# Side-chain swaps in an antibody Fv against a helix-turn-helix transcriptional regulator

The target was a helix-turn-helix transcriptional regulator from Enterobacteriaceae.

Target sequence: MNNKKETCYIKAHIERHDITVHVWISASLTEAECSVLELLLKGYNITQISKSRFRSIKTVSFQKYKIYKKLGIHNDITFWVDISLSPYVRIKFSGKDSTFKKCILPCPNYISMQ

Starting Fv, numbered sequentially along each chain: VH: QVQLQESGPGLVKPSETLSLTCTVSGFSDSKPNSHWVRQAPGKGLEWLGVINHELDTKYNTPFTSRLTISVDTSKNQFSLKLSSVTAADTAVYYCARISGPVIGHWGQGTLVTVSS VL: EIVLTQSPDFQSVTPKEKVTITCRASQSVNNDLHWYQQKPDQSPKLLIKHASTLLSGIPSRFSGSGSGTDFTLTINSLEAEDAATYYCQQDDNFPYTFGQGTKLEIK

Here is the predicted structure of the unmutated complex.
């Protein structure tokens, strides 16, 4: 049984923390939804995504809603907790070192966050 | 750290096409919005255009008929072509990328002179 | 097209004094106004994003304020290395535009 068919892979650099997040997604995201998710991972809000993608705020808001529903993300406040625990998402962080100086939530075991 | 470097001919004849390439290095990332900006000698900055992750483009109004911005994802490069150049197109050309949602990473610039 | 008009075009300033540069937009750009510093023969450097947010590594003597159409860049105690040309830039709407620049010199 192959319930881990990945529909997109995202590699996003989080400049504020100088860290790269790798995200593999097994839910059925469209290419547009994958693009929106990448910008969400980088911390963009709906207005910034709209400007970045040359799409209306209404379109982006609907795409964000679809992503949240498909991945089990409840809201913006819980975004990182929900996506990290999502059964459809595998996340790995890579950065300049593995010390606890840059703990990224959720972080149940700092030593294993590599 | 992201680094950008412009390359291409420093001299272009009038009526020909100015062609520049920006090579991005420092780390591998998906294609953030990539911009071209120019600055005529002694003058201010002029935004030329942008290409986004989905390869859609927006060009400054005077350049819509002459400007093409493109991406070569296999080489982590993006390019500028400006056709039918005149002396008025002599400038330092900068490639730039967003830092977050705002232009914040700049190449060092390359002077292109349009002269017969 | 949104025109950004800076004032003054040029200013010669004594070290340690306060410098104020203004940028006026021909229509509202909300807080989508950014400030760049450009020293001779160098690329522009982003100082302030979204009107008032200072970039990491930029000295705290720099600050920005305003929203809508009227924006101000302030240097509270000018230092010699601040001699440069300063540009405001808007990304609220396409095409993106820059102000004409303000050149600061040190007396």
């Amino acid at each position: 049984m192959n319930n881990k068919k990945e529909t997109c892979y995202i590699k996003a650099h989080i400049e504020r923390h100088d860290i790269t997040v790798h995200v593999w997604i097994s839910a059925s995201l469209t290419e547009a939804e994958c693009s929106v998710l990448e910008l969400l991972l980088k911390g963009y809000n709906i207005t910034q995504i709209s400007k970045s993608r040359f799409r209306s705020i209404k379109t982006v808001s609907f795409q964000k809603y679809k992503i949240y529903k498909k991945l089990g993300i409840h809201n913006d406040i819980t975004f990182w907790v929900d996506i990290s625990l999502s059964p459809y998402v595998r996340i790995k962080f890579s950065g300049k070192d593995s010390t606890f100086k840059k703990c990224i939530l959720p972080c149940p075991n700092y030593i294993s966050m590599q | 750290q992201v680094q950008l470097q412009e390359s291409g001919p420093g001299l272009v004849k009038p009526s020909e096409t100015l062609s520049l390439t920006c090579t991005v290095s420092g780390f591998s990332d998906s294609k953030p919005n990539s911009h071209w900006v120019r600055q005529a000698p002694g003058k201010g900055l002029e935004w030329l255009g942008v290409i986004n992750h989905e390869l859609d483009t927006k060009y400054n109004t005077p350049f819509t008929s002459r400007l093409t911005i493109s991406v070569d994802t296999s080489k982590n490069q993006f390019s500028l072509k400006l056709s039918s150049v005149t002396a008025a197109d002599t400038a330092v050309y900068y490639c730039a990328r967003i830092s977050g949602p705002v232009i914040g990473h700049w190449g060092q610039g390359t002077l292109v002179t349009v002269s017969s | 097209e949104i025109v950004l008009t800076q004032s003054p075009d040029f200013q010669s300033v004594t070290p340690k004094e306060k410098v104020t540069i203004t940028c006026r937009a021909s229509q509202s750009v909300n807080n989508d106004l950014h400030w760049y510093q450009q020293k001779p023969d160098q690329s522009p450097k982003l100082l302030i994003k979204h009107a008032s947010t200072l970039l990491s590594g930029i000295p705290s003597r720099f600050s920005g304020s305003g929203s809508g159409t009227d924006f101000t860049l302030t240097i509270n105690s000018l230092e010699a290395e601040d001699a440069a040309t300063y540009y405001c830039q808007q990304d609220d709407n396409f095409p993106y535009t820059f102000g004409q620049g303000t050149k600061l010199e040190i007396k």

None of these antibodies was made or tested, so every structure and binding effect below is a prediction.

## The heavy-chain loops

Predicted binding after heavy-chain S30G/D56S was worse than that of the parent sequence, here the starting Fv. In CDR-H1, S30 had grazed target K11, E38 and K42, while glycine made no lasting contact. In CDR-H2, serine kept D56's packing against target F54 but lost its salt bridge to R55. The missing charge was a plausible cause, though neither swap was tried alone. Both were dropped.

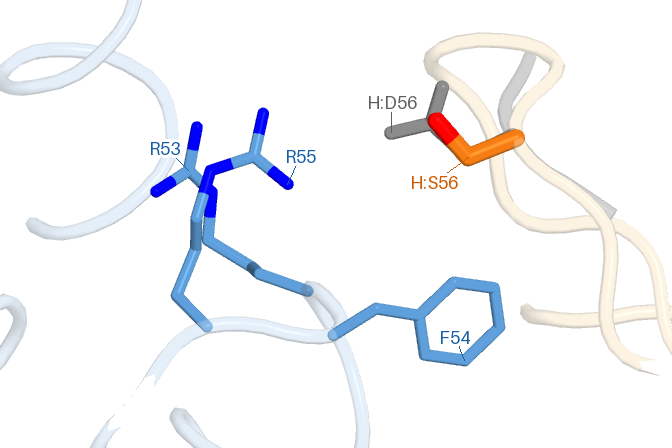
Heavy-chain D56S, with the old side chain in gray, the new one in orange and target R53, F54 and R55 in blue. Each close-up shows one of several predicted models, with close polar atoms joined by dashes; only those that persist from model to model count as bonds in the text.

With heavy-chain N33H, the Fv was predicted to hold the target about as firmly as before. The CDR-H1 asparagine had hydrogen-bonded to the backbone of target S52, and histidine both bonded to that serine and rested against it. This looked like an even trade, and N33 stayed.

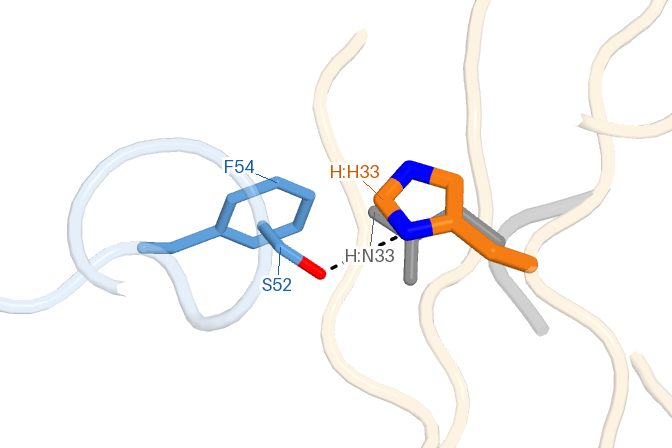
Heavy-chain N33H beside target S52 and F54.

Under heavy-chain P101G, modelled binding was worse. The CDR-H3 proline had lain against target Y44 and Q48, and glycine kept neither contact reliably. Proline offers a nonpolar ring and stiffens a loop, so the swap probably cost both packing surface and rigidity. It was not kept.

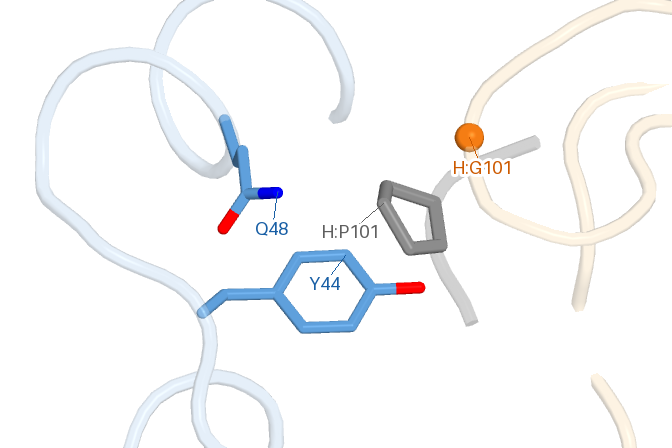
Heavy-chain P101G with target Y44 and Q48.

Computed binding after heavy-chain G100K was far worse than that of the parent sequence. G100 had made a backbone hydrogen bond to target Y44. The mutant could not be placed reliably on the target, so it is only an inference that this part of CDR-H3 needed glycine's small size or backbone freedom. Glycine remained.

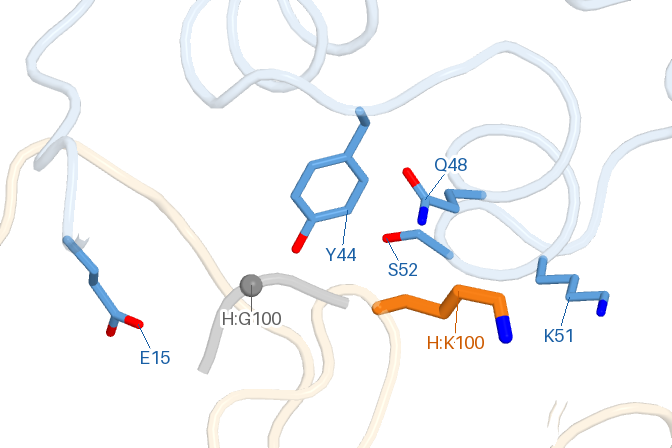
Heavy-chain G100K laid onto the parent's pose, with target E15, Y44, Q48, K51 and S52.

With heavy-chain D29L, the Fv was expected to hold the target far less firmly. This CDR-H1 aspartate had lightly touched target K11, A12, H13 and K42, whereas the mutant had no trustworthy binding position. An acid suits a patch with two lysines, and leucine may have forfeited that attraction. The swap was discarded.

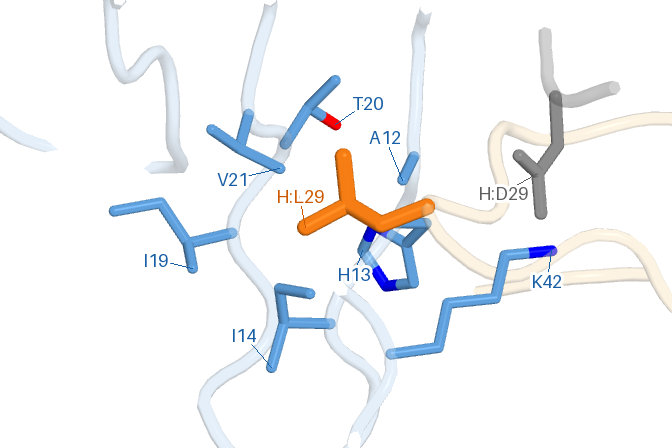
Heavy-chain D29L superimposed on the parent's pose, near target residues including A12, H13 and K42.

Under heavy-chain D29Y/S99Y, predicted binding was far worse. The pair removed the same acid along with the CDR-H3 serine that had hydrogen-bonded to target E15. No dependable pose emerged. Two bulky rings may have been hard to accommodate, but their effects could not be separated, and neither went forward.

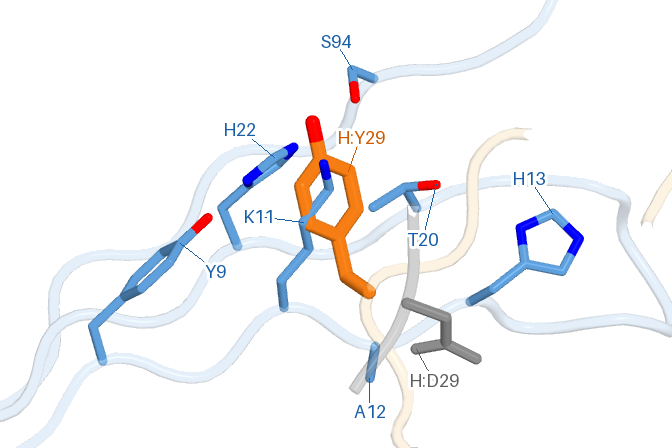
Heavy-chain D29Y laid onto the parent's pose, among target residues including Y9, K11, A12 and H13.

## CDR-L3 and the acids of CDR-H1 and CDR-H2

Modelled binding after light-chain F94Y was better than that of the parent sequence. The CDR-L3 phenylalanine had packed against target F54. Tyrosine kept that contact, leaned on target K51 and hydrogen-bonded to its backbone, while the backbone of light-chain D92 gained a bond to the same lysine. The hydroxyl apparently added a polar anchor without sacrificing aromatic packing. This mutant became the parent sequence.

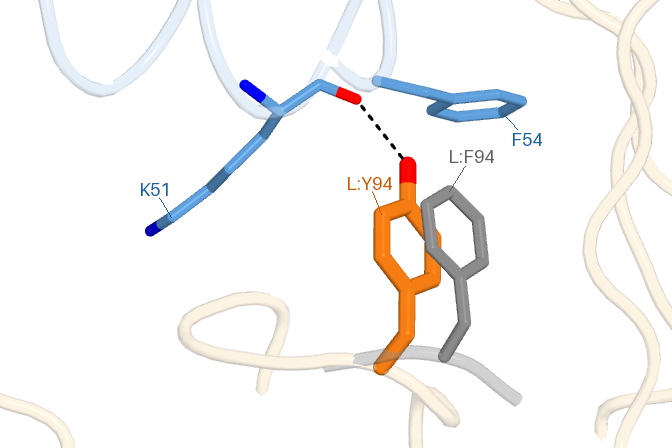
Light-chain F94Y with target K51 and F54.

With heavy-chain D29N, the Fv was predicted to grip less firmly. In the current parent, D29 packed against target A12 and H13, bonded to the H13 backbone and formed a salt bridge with K42, despite lying near the like-charged E38. Asparagine made only a backbone hydrogen bond to target K42, although heavy-chain E54 gained a bond to target S35. Since asparagine is close to aspartate in size, the result pointed to charge, consistent with the leucine and tyrosine mutants. D29 stayed.

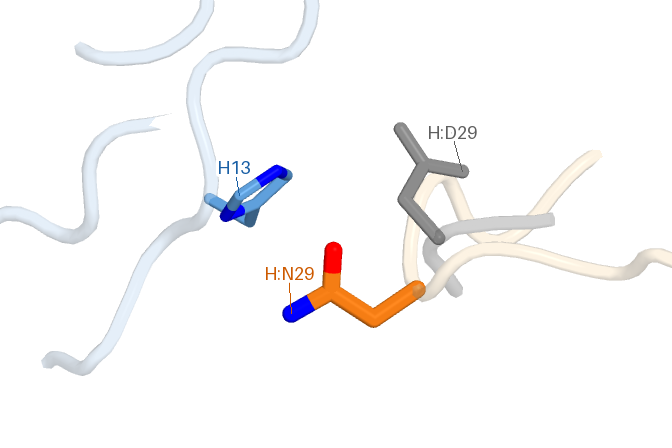
Heavy-chain D29N near target H13, with the parent laid onto the new pose.

Under heavy-chain D56E and light-chain Y96F together, computed binding was better. Glutamate preserved the packing on target F54 and the salt bridge to R55. Light-chain position 96 made no consistent target contact with either ring, and heavy-chain N52 lost its bond to the backbone of target S52. These contacts did not explain the gain, and neither swap could be credited alone. Both entered the parent sequence.

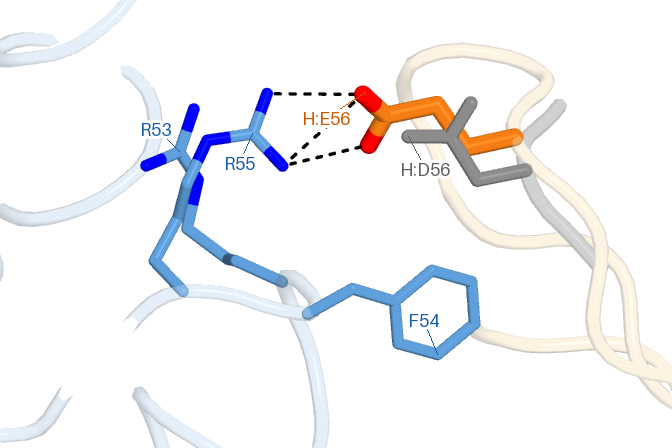
Heavy-chain D56E beside target R53, F54 and R55.

## The fringes of CDR-H1 and CDR-H2

Predicted binding after heavy-chain P32E/H53D was worse than that of the parent sequence. P32 had lacked a regular partner, and H53 had only brushed target S35. E32 formed a salt bridge with target R53, while D53 packed against target R55 and S56 and hydrogen-bonded to S56 and T59. However, the Fv sat in a different pose, so these contacts were not simple additions to the old interface. The pair was dropped.

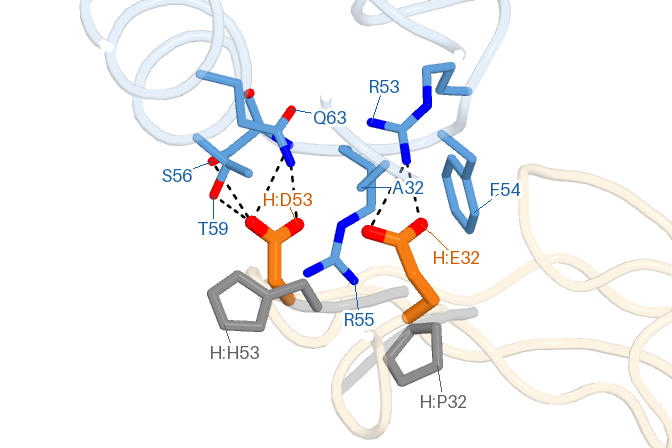
Heavy-chain P32E/H53D with the parent laid onto the new pose, near target residues including R53, R55, S56 and T59.

With heavy-chain H53D alone, the Fv held the modelled target far less firmly. Aspartate again exchanged the faint contact with target S35 for packing on R55 and hydrogen bonds to S56 and T59, and again the pose differed. An acid here seemed to draw the Fv into a less favorable arrangement, so histidine was retained.

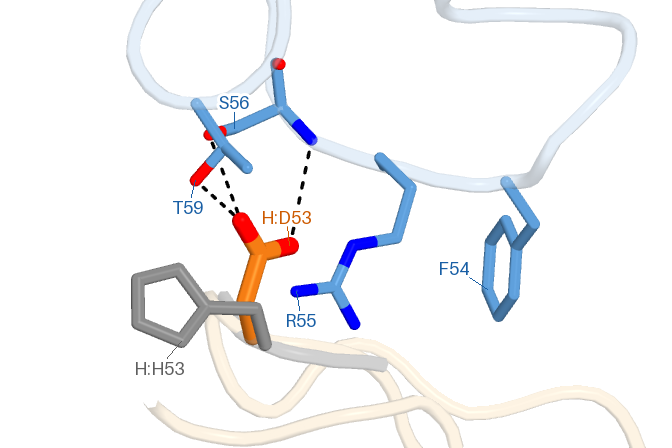
Heavy-chain H53D with target F54, R55, S56 and T59, the parent overlaid on the new pose.

Under heavy-chain L55E, predicted binding was essentially unaffected. Neither side chain at this CDR-H2 position engaged the target consistently, so the added charge presumably had no partner to work with. The parent sequence kept its leucine.

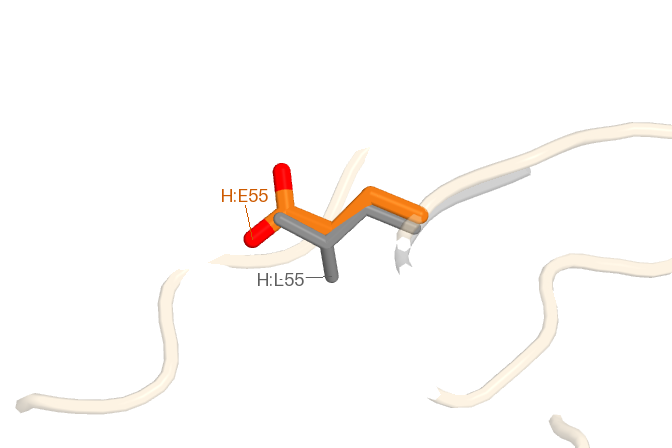
Heavy-chain L55E, with no target residue near enough to draw.

Computed binding after heavy-chain P32E alone was worse than that of the parent sequence. Where proline had made no lasting contact, glutamate formed a salt bridge with target K42 and a hydrogen bond to Y44. Heavy-chain K31, N52 and V102 also gained contacts with target E38, R53 and E15, respectively. However, heavy-chain D29 stopped packing against target A12 and H13, and heavy-chain S99 lost its bond to target E15. Those losses, or the loss of proline's constraint on CDR-H1, may have outweighed the gains. P32 stayed.

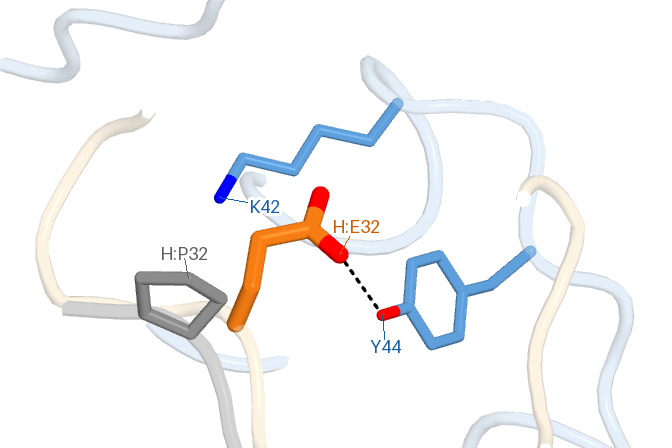
Heavy-chain P32E with target K42 and Y44.

## CDR-H3 around target Y44

With heavy-chain P101G, now made in the updated parent sequence, the Fv was again predicted to hold less firmly. Proline's packing on target Y44 and Q48 dwindled to a light touch. Heavy-chain G100 lost its backbone bond to target Y44, and light-chain D92 lost its salt bridge to target K51, although heavy-chain N33 gained packing on target S52. The proline appeared to support contacts beyond its own, and it was kept.

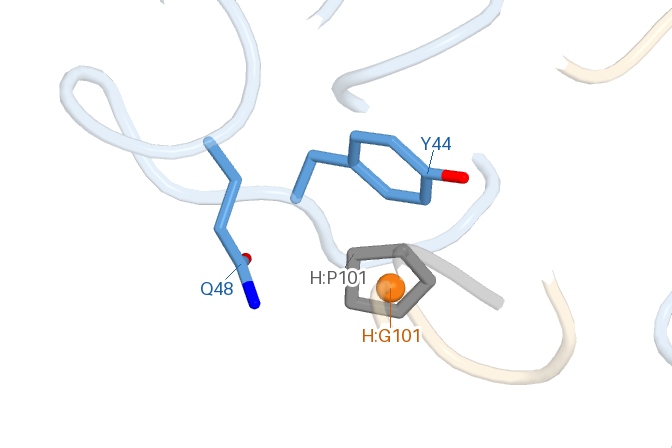
Heavy-chain P101G next to target Y44 and Q48.

Under heavy-chain I98V, modelled binding was better. Both side chains only skimmed target E15 and Y44, and heavy-chain D29 lost its packing on target A12, so the contacts gave no reason for the improvement. Valine keeps isoleucine's beta branching with one carbon fewer, which may have let CDR-H3 settle more comfortably. The swap joined the parent sequence.

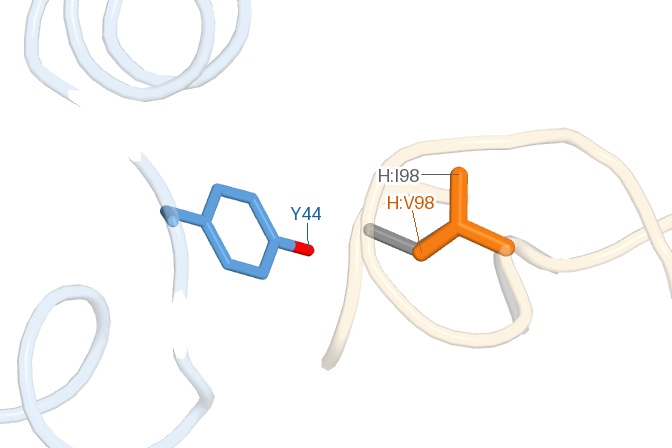
Heavy-chain I98V near target Y44.

## The light-chain loops around target K51

Predicted binding after light-chain D91S was worse than that of the parent sequence. The backbone of this CDR-L3 aspartate had hydrogen-bonded to target K51, which serine scarcely reached. The pose shifted, and heavy-chain S30 and K31 picked up contacts with target K11, E38 and C34, while CDR-H3 lost hydrogen bonds to target E15 and Y44 and packing on Q48. Although its bond came from the backbone, D91 may have used its side chain to keep the Fv aligned. It stayed.

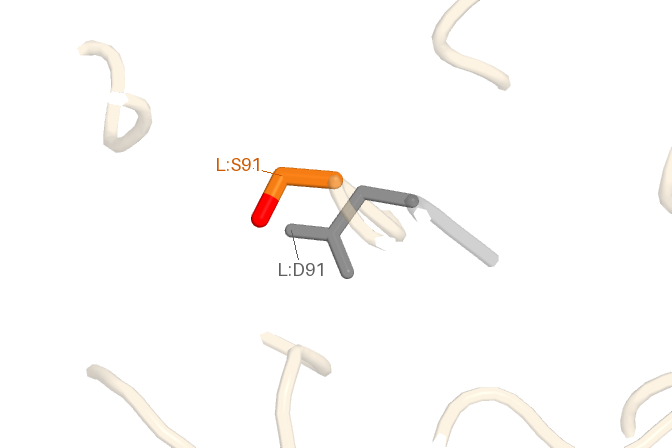
Light-chain D91S, with no target residue close enough to show.

With light-chain D32N/Y94E, the Fv was expected to hold the target far less firmly. In CDR-L1, D32's salt bridge to target K51 faded to a marginal contact, as did Y94's hydrogen bond and packing at target K51 and F54. Light-chain D91 also lost its bond to that lysine, and heavy-chain H105 its packing on target E15. The new acid apparently could not replace both the original acid and the aromatic ring, though each swap's share was unknown. Neither was kept.

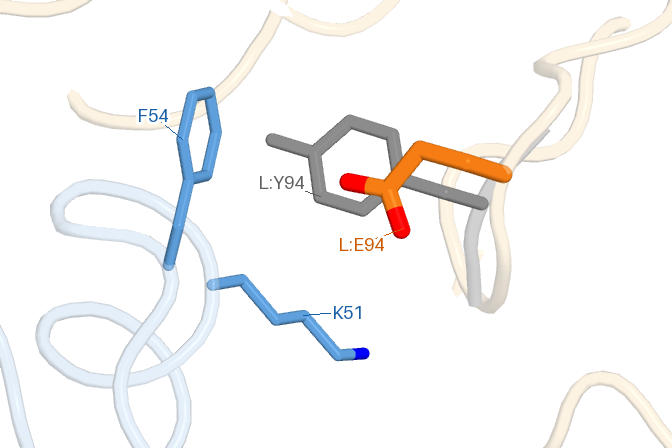
Light-chain Y94E with target K51 and F54.

Under heavy-chain S99P and light-chain D32S together, computed binding was far worse. Proline, lacking serine's hydroxyl, lost the hydrogen bond to target E15 and merely grazed E15 and Y44. Heavy-chain H105 also lost its bond and packing with that glutamate. Light-chain S32 still hydrogen-bonded to target K51, but the salt bridge was gone. Either site could have driven the decline, and the pair was discarded.

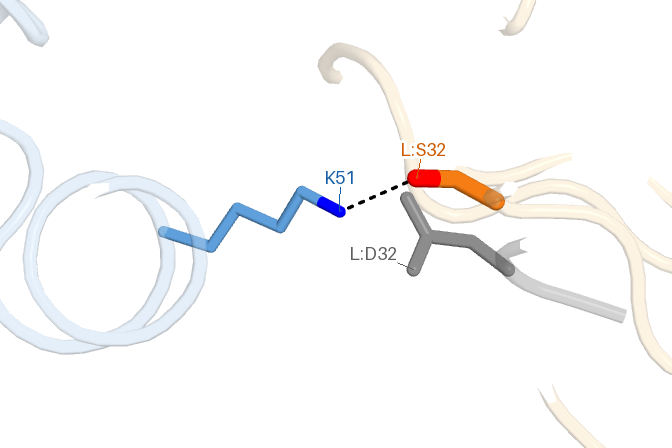
Light-chain D32S beside target K51.

## The interface as a whole

The best design carried heavy-chain D56E/I98V and light-chain F94Y/Y96F. It was predicted to bind far better than the starting Fv, with a confidently modelled interface.

Final sequence: VH: QVQLQESGPGLVKPSETLSLTCTVSGFSDSKPNSHWVRQAPGKGLEWLGVINHELETKYNTPFTSRLTISVDTSKNQFSLKLSSVTAADTAVYYCARVSGPVIGHWGQGTLVTVSS VL: EIVLTQSPDFQSVTPKEKVTITCRASQSVNNDLHWYQQKPDQSPKLLIKHASTLLSGIPSRFSGSGSGTDFTLTINSLEAEDAATYYCQQDDNYPFTFGQGTKLEIK

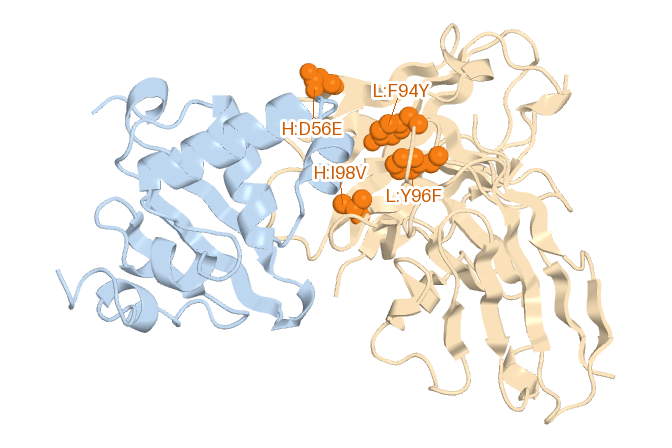
The final complex, with the target in pale blue, the Fv in pale orange and side chains that differ from the start as orange spheres.

The predictions favored surrounding target K51 with light-chain acids: D32 and D92 for salt bridges, and D91 with its backbone hydrogen bond. Tyrosine at light-chain 94 linked that site to target F54, which also packed against heavy-chain V50, N52, E56 and K58. Acids at heavy-chain 29, 54 and 56 paired with target K42, R53 and R55, respectively, while either asparagine or histidine at heavy-chain 33 served target S52.

In heavy-chain CDR-H3, the models favored valine at 98, glycine at 100 beside target Y44, proline at 101 against target Y44 and Q48, and the hydrogen-bonding S99 and H105 facing target E15. They disfavored neutralizing heavy-chain D29 or the light-chain acids tested, disturbing the glycine-proline pair, and adding acids at heavy-chain 32 or 53, where attractive new contacts came with lost old ones or a different pose.